Target, an anti-anti-sigma factor from Aestuariispira insulae: MRDEGWVKLIKFEGSRMYYDADDENGAKAVKLYGELTFNDHGSFNDLIEELSTGGTSNISCDLSGLEFIDSSGLGLLLLLTDRAKKNGWTLTFLKPQGQVAKMLKYTEISKQLALEE

Starting binder, a nanobody (VHH) of 122 residues: QVQLQESGGGSVQPGGSLTLSCAASGYTSGIIATGWFRQAPGKENEGVAAIITASGKKTYADSVKGRFTISRDNAKDTVYLRMNSLKPEDTAIYYCASLRPRPGTGRLRTYWGQGTQVTVSS

Structure prediction before any mutation:
């Protein structure tokens, strides 16, 4: 209940990357907001560290609040995917929109990510 | 770290008006949005209106568009919801909420007020 209303009410255009991570039904539900670029490396590493200390190995990463991604940001998603393989996590990316969806499709990085429509 | 105090709730007849206030205090730098949510009996929480701190852009739920106006007094860290043409279906507990990352990280947190009751009935 607490936080889904913001995505329906506001857009995070032009902002740095923000994230939320909650436990839901035995899985970790991650949501990304704003833009994911080189400048967001620190925040993204904080997210990876949070996931690494968690007790669950089933992770979903909702991209519906992410408004923009560049090549550095794609590399960060691949880093998370590599970390999931090494740690035995099941990781799925969900609901890319607009520019982010185009970027994932155009670069064929979606083949390296566990992406669901 | 962010404290929100609502005021202005009450009972009015259909067609009436109320203005809600939300005063923010504490660590208010870095708030990225402030808004109003409501929860009616037996219904899920619904976003009503929000204002983006950096741009001042305002958004509204379709159910209140044209009747409600959100505004902000930059000098007072206070956000207002002016509600006109109130209907019985607007009856709910209204919550002020601020969206802010935790200090030093990108991890979002919503800070909630305690809620104020708005009742619209004959």
């Amino acid at each position: 209940m607490r936080d889904e209303g913001w995505v329906k009410l506001i857009k995070f255009e032009g902002s740095r990357m923000y994230y939320d991570a909650d436990d839901e039904n035995g899985a970790k539900a991650v949501k990304l907001y704003g833009e994911l670029t080189f400048n967001d490396h620190g925040s993204f590493n904080d997210l990876i560290e949070e996931l690494s200390t968690g007790g669950t190995s089933n992770i979903s990463c909702d991209l519906s609040g992410l408004e923009f991604i560049d090549s550095s940001g794609l590399g960060l998603l691949l880093l998370l995917t590599d970390r999931a393989k090494k740690n035995g996590w099941t990781l799925t990316f969900l609901k890319p929109q607009g520019q982010v969806a185009k970027m994932l499709k155009y670069t064929e990085i979606s083949k390296q990510l566990a992406l669901e429509e | 770290q962010v404290q929100l105090q609502e005021s202005g709730g009450g009972s009015v007849q259909p067609g009436g008006s109320l203005t809600l206030s939300c005063a923010a205090s504490g660590y208010t730098s870095g708030i990225i949005a402030t808004g109003w949510f409501r929860q009616a009996p037996g219904k899920e929480n619904e976003g009503v209106a929000a204002i983006i701190t950096a741009s001042g852009k305002k958004t509204y739920a379709d159910s209140v568009k044209g009747r409600f106006t959100i505004s902000r007094d930059n000098a007072k860290d206070t956000v207002y919801l002016r509600m006109n043409s109130l209907k019985p279906e607007d009856t709910a507990i209204y919550y002020c909420a601020s969206l802010r990352p935790r200090p030093g990280t990108g991890r979002l947190r919503t800070y909630w007020g305690q809620g104020t009751q708005v009742t619209v009935s004959s």

The site combined the target's N-terminal stretch, from M1 to F12, with a strand running from Y18 to A21 and neighbors including R16, Y33, S43 and E50. The binder's CDR3 lay along that strand and also met target W6, while CDR2 faced target L9 and I10. Residues are numbered sequentially along each chain, with no antibody scheme. All structures and binding effects here are model predictions, not experimental findings. Each mutant was built from, and compared with, the best design so far, called the reference.

Where G104->D was made in CDR3, the binder's predicted affinity slipped. Glycine and aspartate both only grazed target D46, and binder R107 lost its packing against target E50. A new negative charge near an acidic residue may have been unwelcome, or the loop may have needed glycine's flexibility.

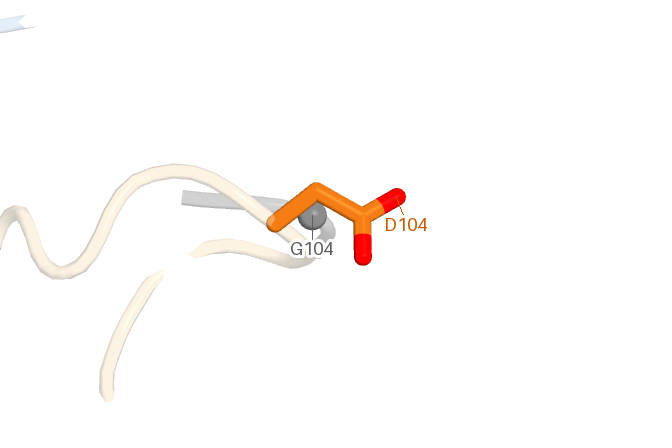
G104->D, with no target residue close enough to draw; close-ups show old side chains in gray, new ones in orange and target residues in blue. Here and below, any dashes link polar atoms that lie close in one sampled model; the text goes by what most predictions agree on, which may be fewer bonds.

Predicted affinity following A33->Y and G35->L in CDR1, with T105->Y in CDR3, decreased sharply. A33 had rested against target W6, G35 had just reached it, and T105 had brushed target R16 and D46. The mutant could not be placed reliably on the target. Crowding around W6 was plausible, but no single replacement could be blamed.

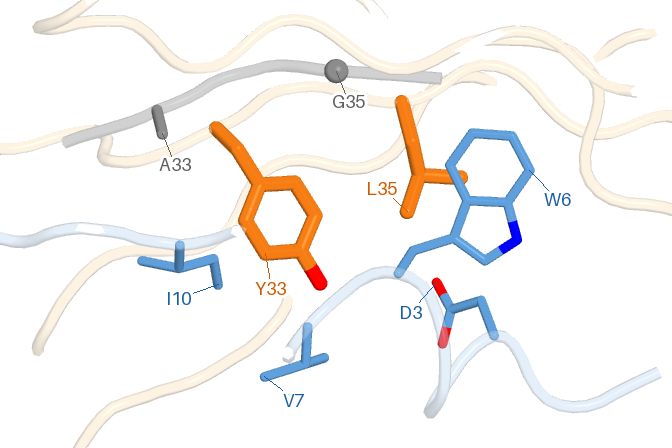
A33->Y and G35->L with target D3, W6, V7 and I10.

The binder bearing G106->I in CDR3 was predicted to underperform the reference. Isoleucine kept glycine's main-chain hydrogen bond with target Y19 and added packing against target R16 through Y19 and S43. More contact was therefore not enough. Perhaps a purely nonpolar side chain covered polar groups there without offering them a partner.

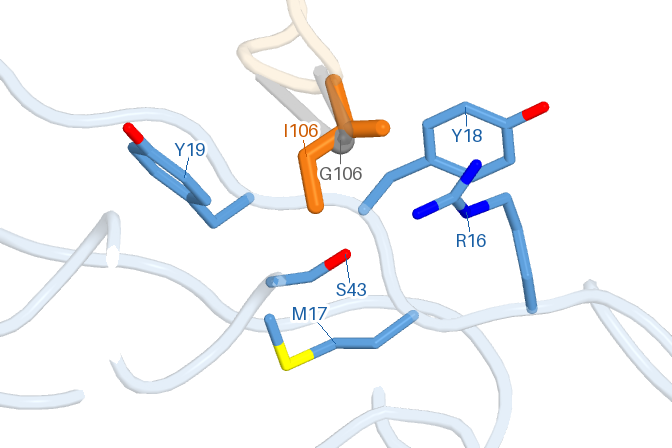
G106->I with target R16, M17, Y18, Y19 and S43.

Where G35->S in CDR1 and T110->P in CDR3 were made, computed affinity fell steeply, and no dependable bound structure emerged. G35 had made only glancing contact with target W6, whereas T110 had packed against it and hydrogen-bonded to both it and target D3. Proline has neither a hydroxyl nor a backbone NH, which may have mattered, though the serine could also have contributed.

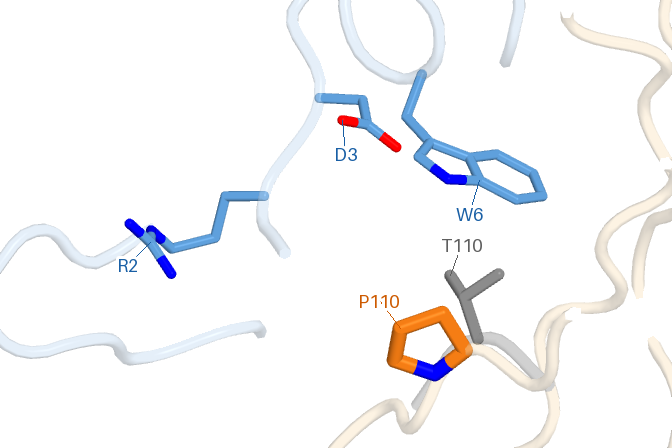
T110->P with target R2, D3 and W6.

Modelled affinity following R107->F in CDR3 decreased greatly. The arginine had lain against target Y19, A21 and E50, hydrogen-bonded to the A21 backbone and formed a salt bridge with E50. With phenylalanine, the binder's position became uncertain. An aromatic ring offers bulk but no charge or hydrogen-bond donor, so these polar links were probably important.

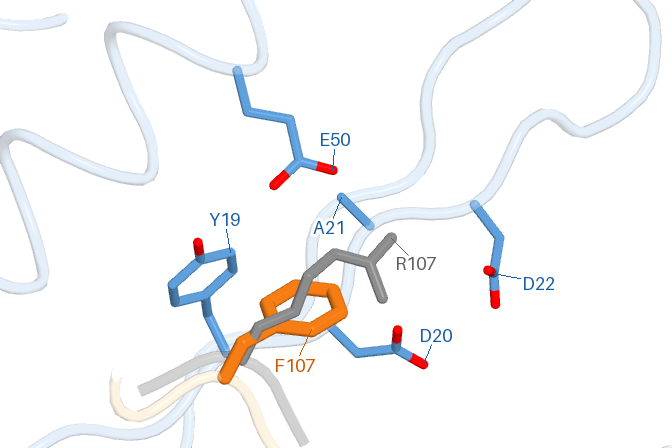
R107->F, laid onto the earlier design's pose, with target Y19, D20, A21, D22 and E50.

The binder bearing I52->Q in CDR2 outperformed the reference in the predictions. Glutamine preserved isoleucine's packing on target I10 and added a hydrogen bond to the backbone of target K11. Nearby, binder A33 shifted from target W6 to I10, and binder F37 and T59 gained packing on target L9, while binder T110 lost its bond to target D3. A side chain with both a nonpolar stem and a polar tip seemed to suit this spot. The mutant became the reference.

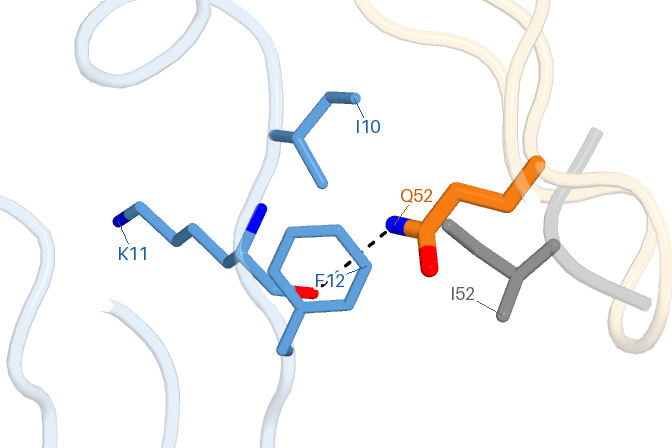
I52->Q with target I10, K11 and F12.

Where G106->I and L108->V were made in CDR3, predicted affinity dropped a long way, leaving no trustworthy model of the complex. Both original residues had formed main-chain hydrogen bonds with target Y19, and L108 had also nestled against target Y18, Y19 and Y33. The isoleucine had already been unfavorable alone, and the shorter valine may have added to the damage by reaching those tyrosines less well.

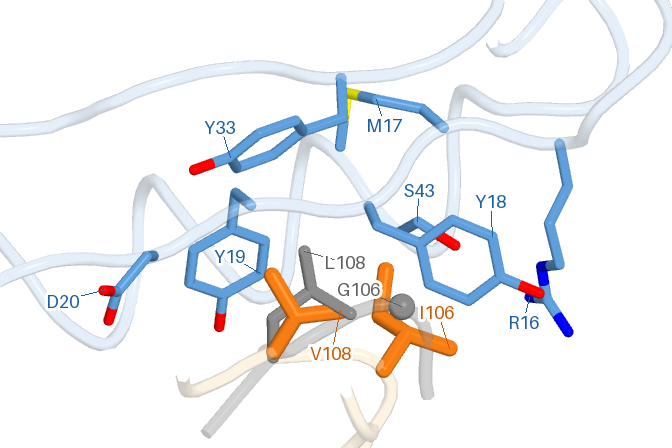
L108->V and G106->I with target R16 through D20, Y33 and S43.

Computed affinity following L108->I and T110->V in CDR3 decreased steeply, and the binding mode was unresolved. Isoleucine branches closer to the backbone than leucine and may have fitted the target's tyrosines poorly. Valine resembles threonine in shape but lacks the hydroxyl suited to hydrogen bonding with target W6. Either change could have been responsible.

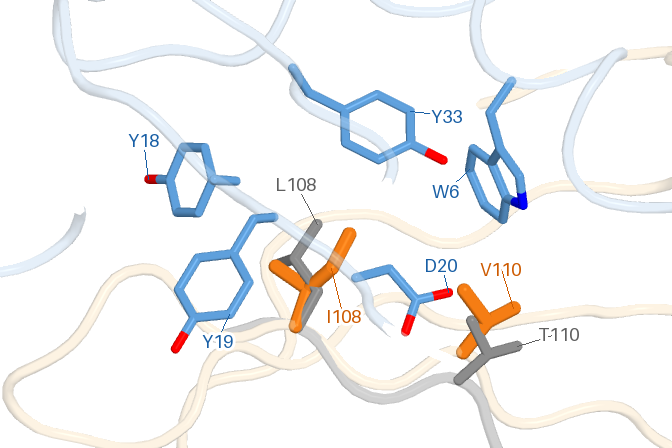
L108->I and T110->V with target W6, Y18, Y19, D20 and Y33.

The binder bearing G30->N in CDR1 was expected to underperform the reference. Neither residue made lasting contact with the target, and the only difference was that binder A33 regained its packing on target W6. The contacts did not explain the loss.

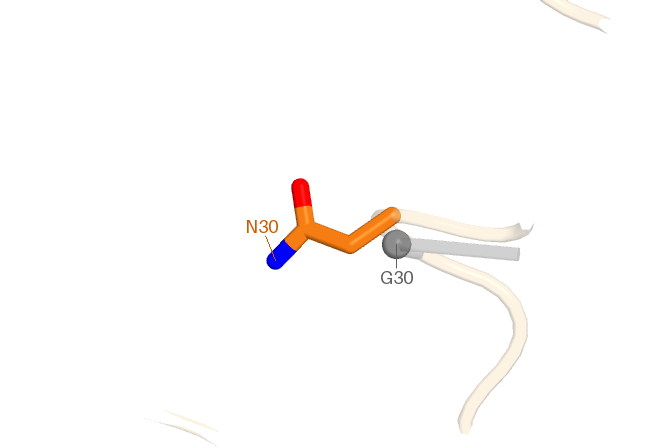
G30->N, with no target residue close enough to draw.

Where I32->V in CDR1 and S98->V in CDR3 were made, modelled affinity fell heavily, and the mutant found no convincing position on the target. I32 had leaned on target F12 and Y18, while S98 had only skimmed target W6. Shortening the isoleucine may have loosened its aromatic contacts, or a branched residue at 98 may have disturbed the base of CDR3.

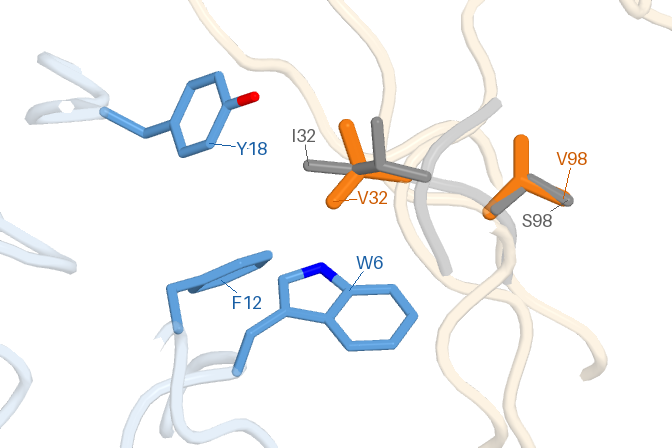
I32->V and S98->V, laid onto the earlier design's pose, with target W6, F12 and Y18.

Predicted affinity following A33->S in CDR1, with P101->I and T110->V in CDR3, decreased greatly. Each new residue kept its predecessor's packing, against target I10, Y18 and W6 respectively, but V110 lost the hydrogen bond to W6. Binder Q52 also stopped packing on target I10 and binder W112 on target D3, although the backbone of binder T105 gained a bond to target R16. The missing hydroxyl at 110 was one candidate cause, and the loss of proline's rigidity another.

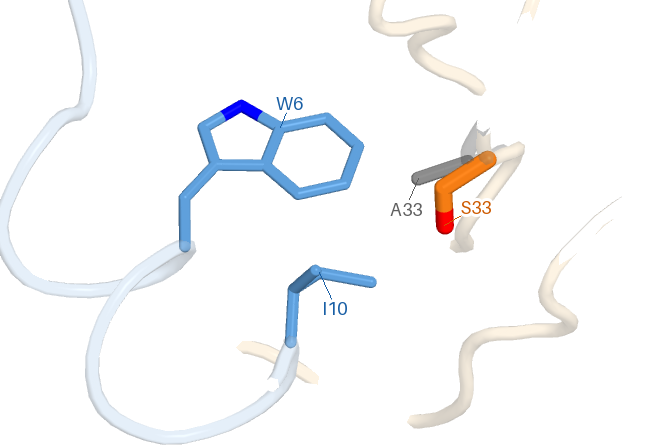
A33->S with target W6 and I10.

The binder bearing G35->A in CDR1, with L99->G and G106->E in CDR3, was predicted to fall far short of the reference, and its placement was unreliable. L99 had covered target W6 and F12, which glycine has no side chain to do. The other replacements added bulk near target W6 and a charge where the binder's backbone paired with target Y19. Their effects could not be separated.

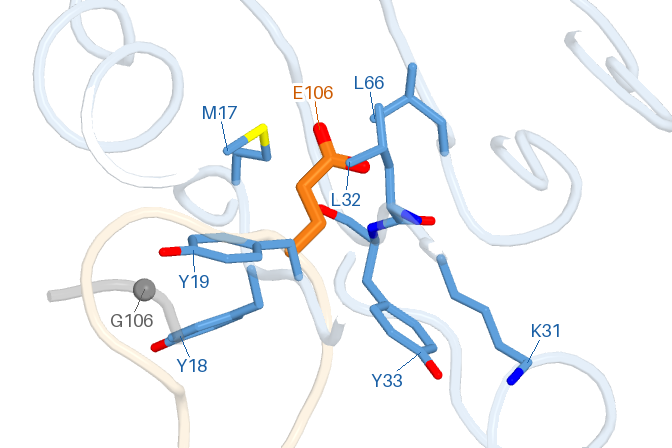
G106->E, laid onto the earlier design's pose, with target M17, Y18, Y19, K31, L32, Y33 and L66.

Where G35->K in CDR1, T59->L in CDR2 and R107->Q in CDR3 were made, computed affinity plunged, and no credible complex was obtained. Leucine could not reproduce the side-chain hydrogen bond from T59 to the backbone of target L9, and glutamine could not form the salt bridge with target E50. Lysine also put a long, charged side chain where glycine had just touched target W6. Any of these might have been costly.

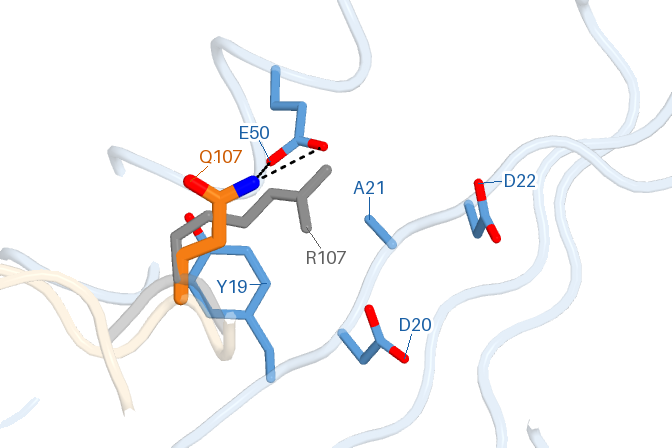
R107->Q with target Y19, D20, A21, D22 and E50.

Modelled affinity following I32->P in CDR1 decreased sharply, with no well-defined bound arrangement. Isoleucine had packed against target F12 and Y18. Proline reaches less far and constrains the backbone, so it may have weakened this hydrophobic contact, distorted CDR1, or both.

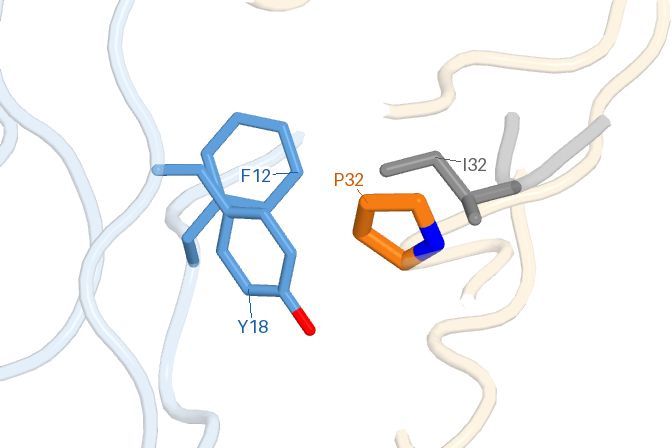
I32->P with target F12 and Y18.

The binder bearing K57->E in CDR2 and T105->S in CDR3 was predicted to outperform the reference. K57 had lightly touched target K11 and E13, whereas glutamate made no persistent contact. T105 had only brushed target R16 and D46, but S105 hydrogen-bonded through its backbone to target R16 and S43. Binder I32 meanwhile lost its packing on target Y18. The smaller serine may have let the loop settle closer, though the charge reversal could also have helped. Both replacements were carried into the new reference.

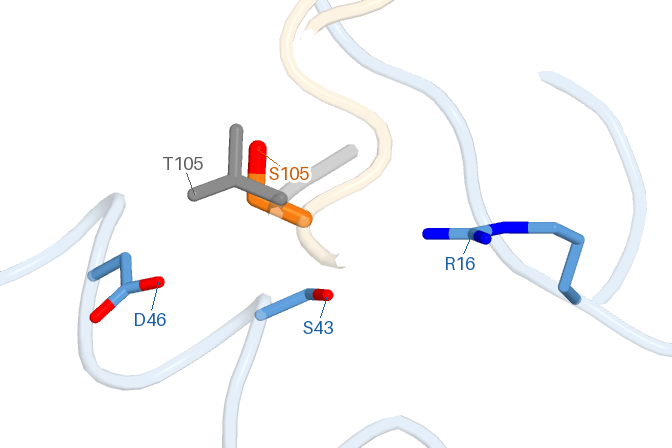
T105->S with target R16, S43 and D46.

Where S29->D was made in CDR1, predicted affinity was essentially preserved. Neither residue engaged the target consistently, which probably explained why the added charge mattered so little. The replacement was not kept.

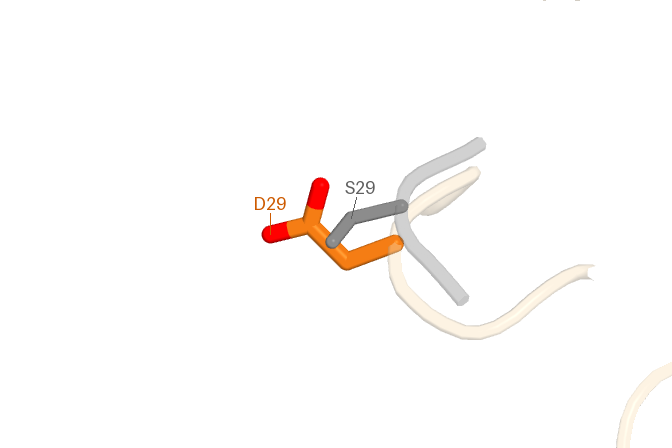
S29->D, with no target residue close enough to draw.

Computed affinity following G106->Y and R107->N in CDR3 decreased. Tyrosine kept the main-chain bond with target Y19, packed against target R16, Y18, Y19 and S43, and hydrogen-bonded to R16. Asparagine still touched Y19, but it traded the salt bridge with target E50 for a hydrogen bond and lost arginine's contacts with target D20 and A21. Binder L99 also lost packing on target F12, and binder L108 on Y19. Losing the arginine may have outweighed the new contacts, or the tyrosine may itself have been too bulky.

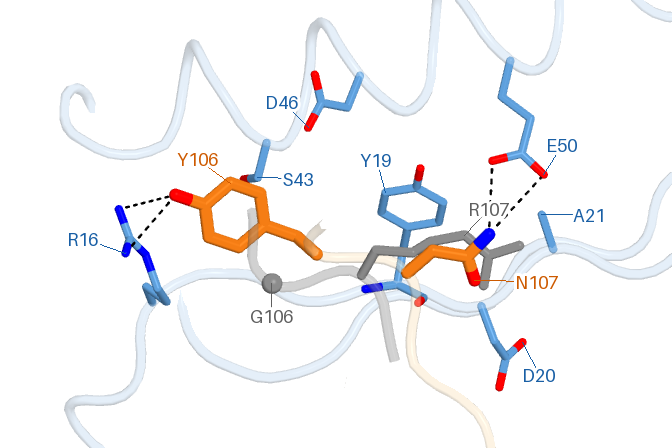
G106->Y and R107->N with target R16, Y19, D20, A21, S43, D46 and E50.

The binder bearing Q52->A in CDR2 and G106->S in CDR3 underperformed the reference in the predictions. Alanine gave up both the packing on target I10 and the bond to the target K11 backbone. Serine kept the pairing with target Y19, packed on Y18 and Y19, and added hydrogen bonds to target R16, S43 and the M17 backbone. Given the earlier gain from Q52, its removal was the likelier cause, although the serine was not tested alone.

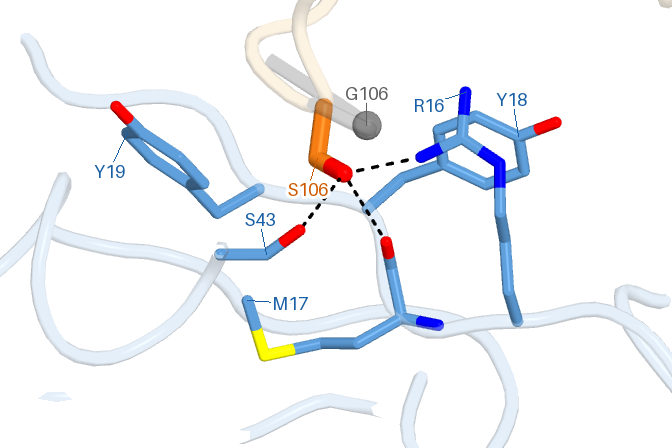
G106->S with target R16, M17, Y18, Y19 and S43.

Where A54->E in CDR2 was made together with G106->T and R109->Y in CDR3, predicted affinity climbed. Positions 54 and 109 had no stable target contact before or after. Threonine retained the main-chain bond with target Y19, packed against target R16, M17 and Y18, and hydrogen-bonded to target S43 and the M17 backbone. Its hydroxyl plausibly satisfied polar groups that isoleucine could only cover. However, the other two replacements made the binder more negative and may have shared in the gain. All three were kept.

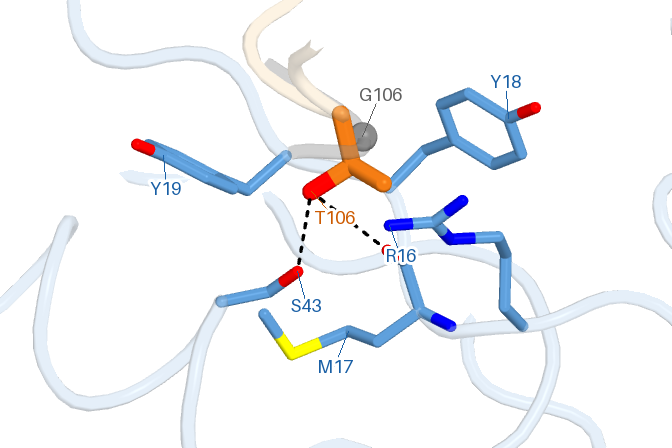
G106->T with target R16, M17, Y18, Y19 and S43.

That mutant was the best design overall, with a confidently modelled interface and a predicted affinity far above that of the start. It carried I52->Q, A54->E, K57->E, T105->S, G106->T and R109->Y.

Final binder: QVQLQESGGGSVQPGGSLTLSCAASGYTSGIIATGWFRQAPGKENEGVAAIQTESGEKTYADSVKGRFTISRDNAKDTVYLRMNSLKPEDTAIYYCASLRPRPGSTRLYTYWGQGTQVTVSS

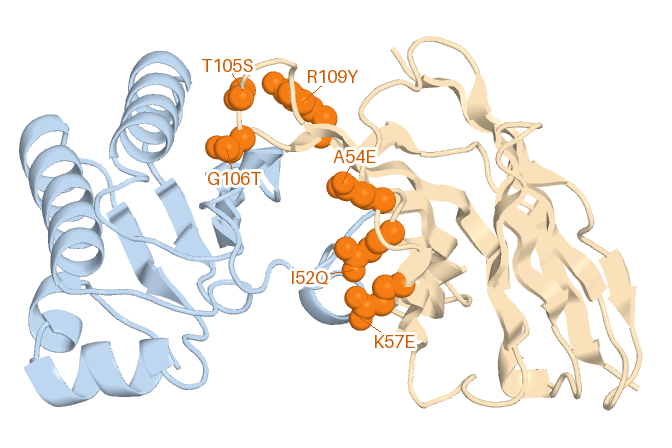
The whole final complex, with the target in pale blue, the binder in pale orange and side chains that differ from the start as orange spheres.

The predictions favored a binder whose CDR3 paired with the backbone of target Y19 through positions 106 and 108. Between them, arginine at 107 was preferred, reaching target E50 and the A21 backbone. The best design had leucine at 108 against the target's aromatic residues, and small hydroxyl-bearing residues at 105 and 106 near target R16 and S43, although these arrived alongside other replacements.

Around the target's N-terminal stretch, the predictions favored hydrophobic packing supported by well-placed hydrogen bonds. Binder F37, A97, L99 and T110 surrounded target W6, with T110 also bonding to it. Binder I32 covered target F12, A50 and T59 met target L9, and glutamine at 52 joined packing on target I10 to a bond with the K11 backbone, the only gain traced to a single replacement.

The clearest things to avoid, each predicted to be unfavorable alone, were phenylalanine at binder position 107, proline at 32, isoleucine at 106, aspartate at 104 and asparagine at 30. Every mutant that altered G35, L108 or T110 also had much lower predicted affinity, but always in combination with other changes, so those positions called for caution without being shown to be irreplaceable.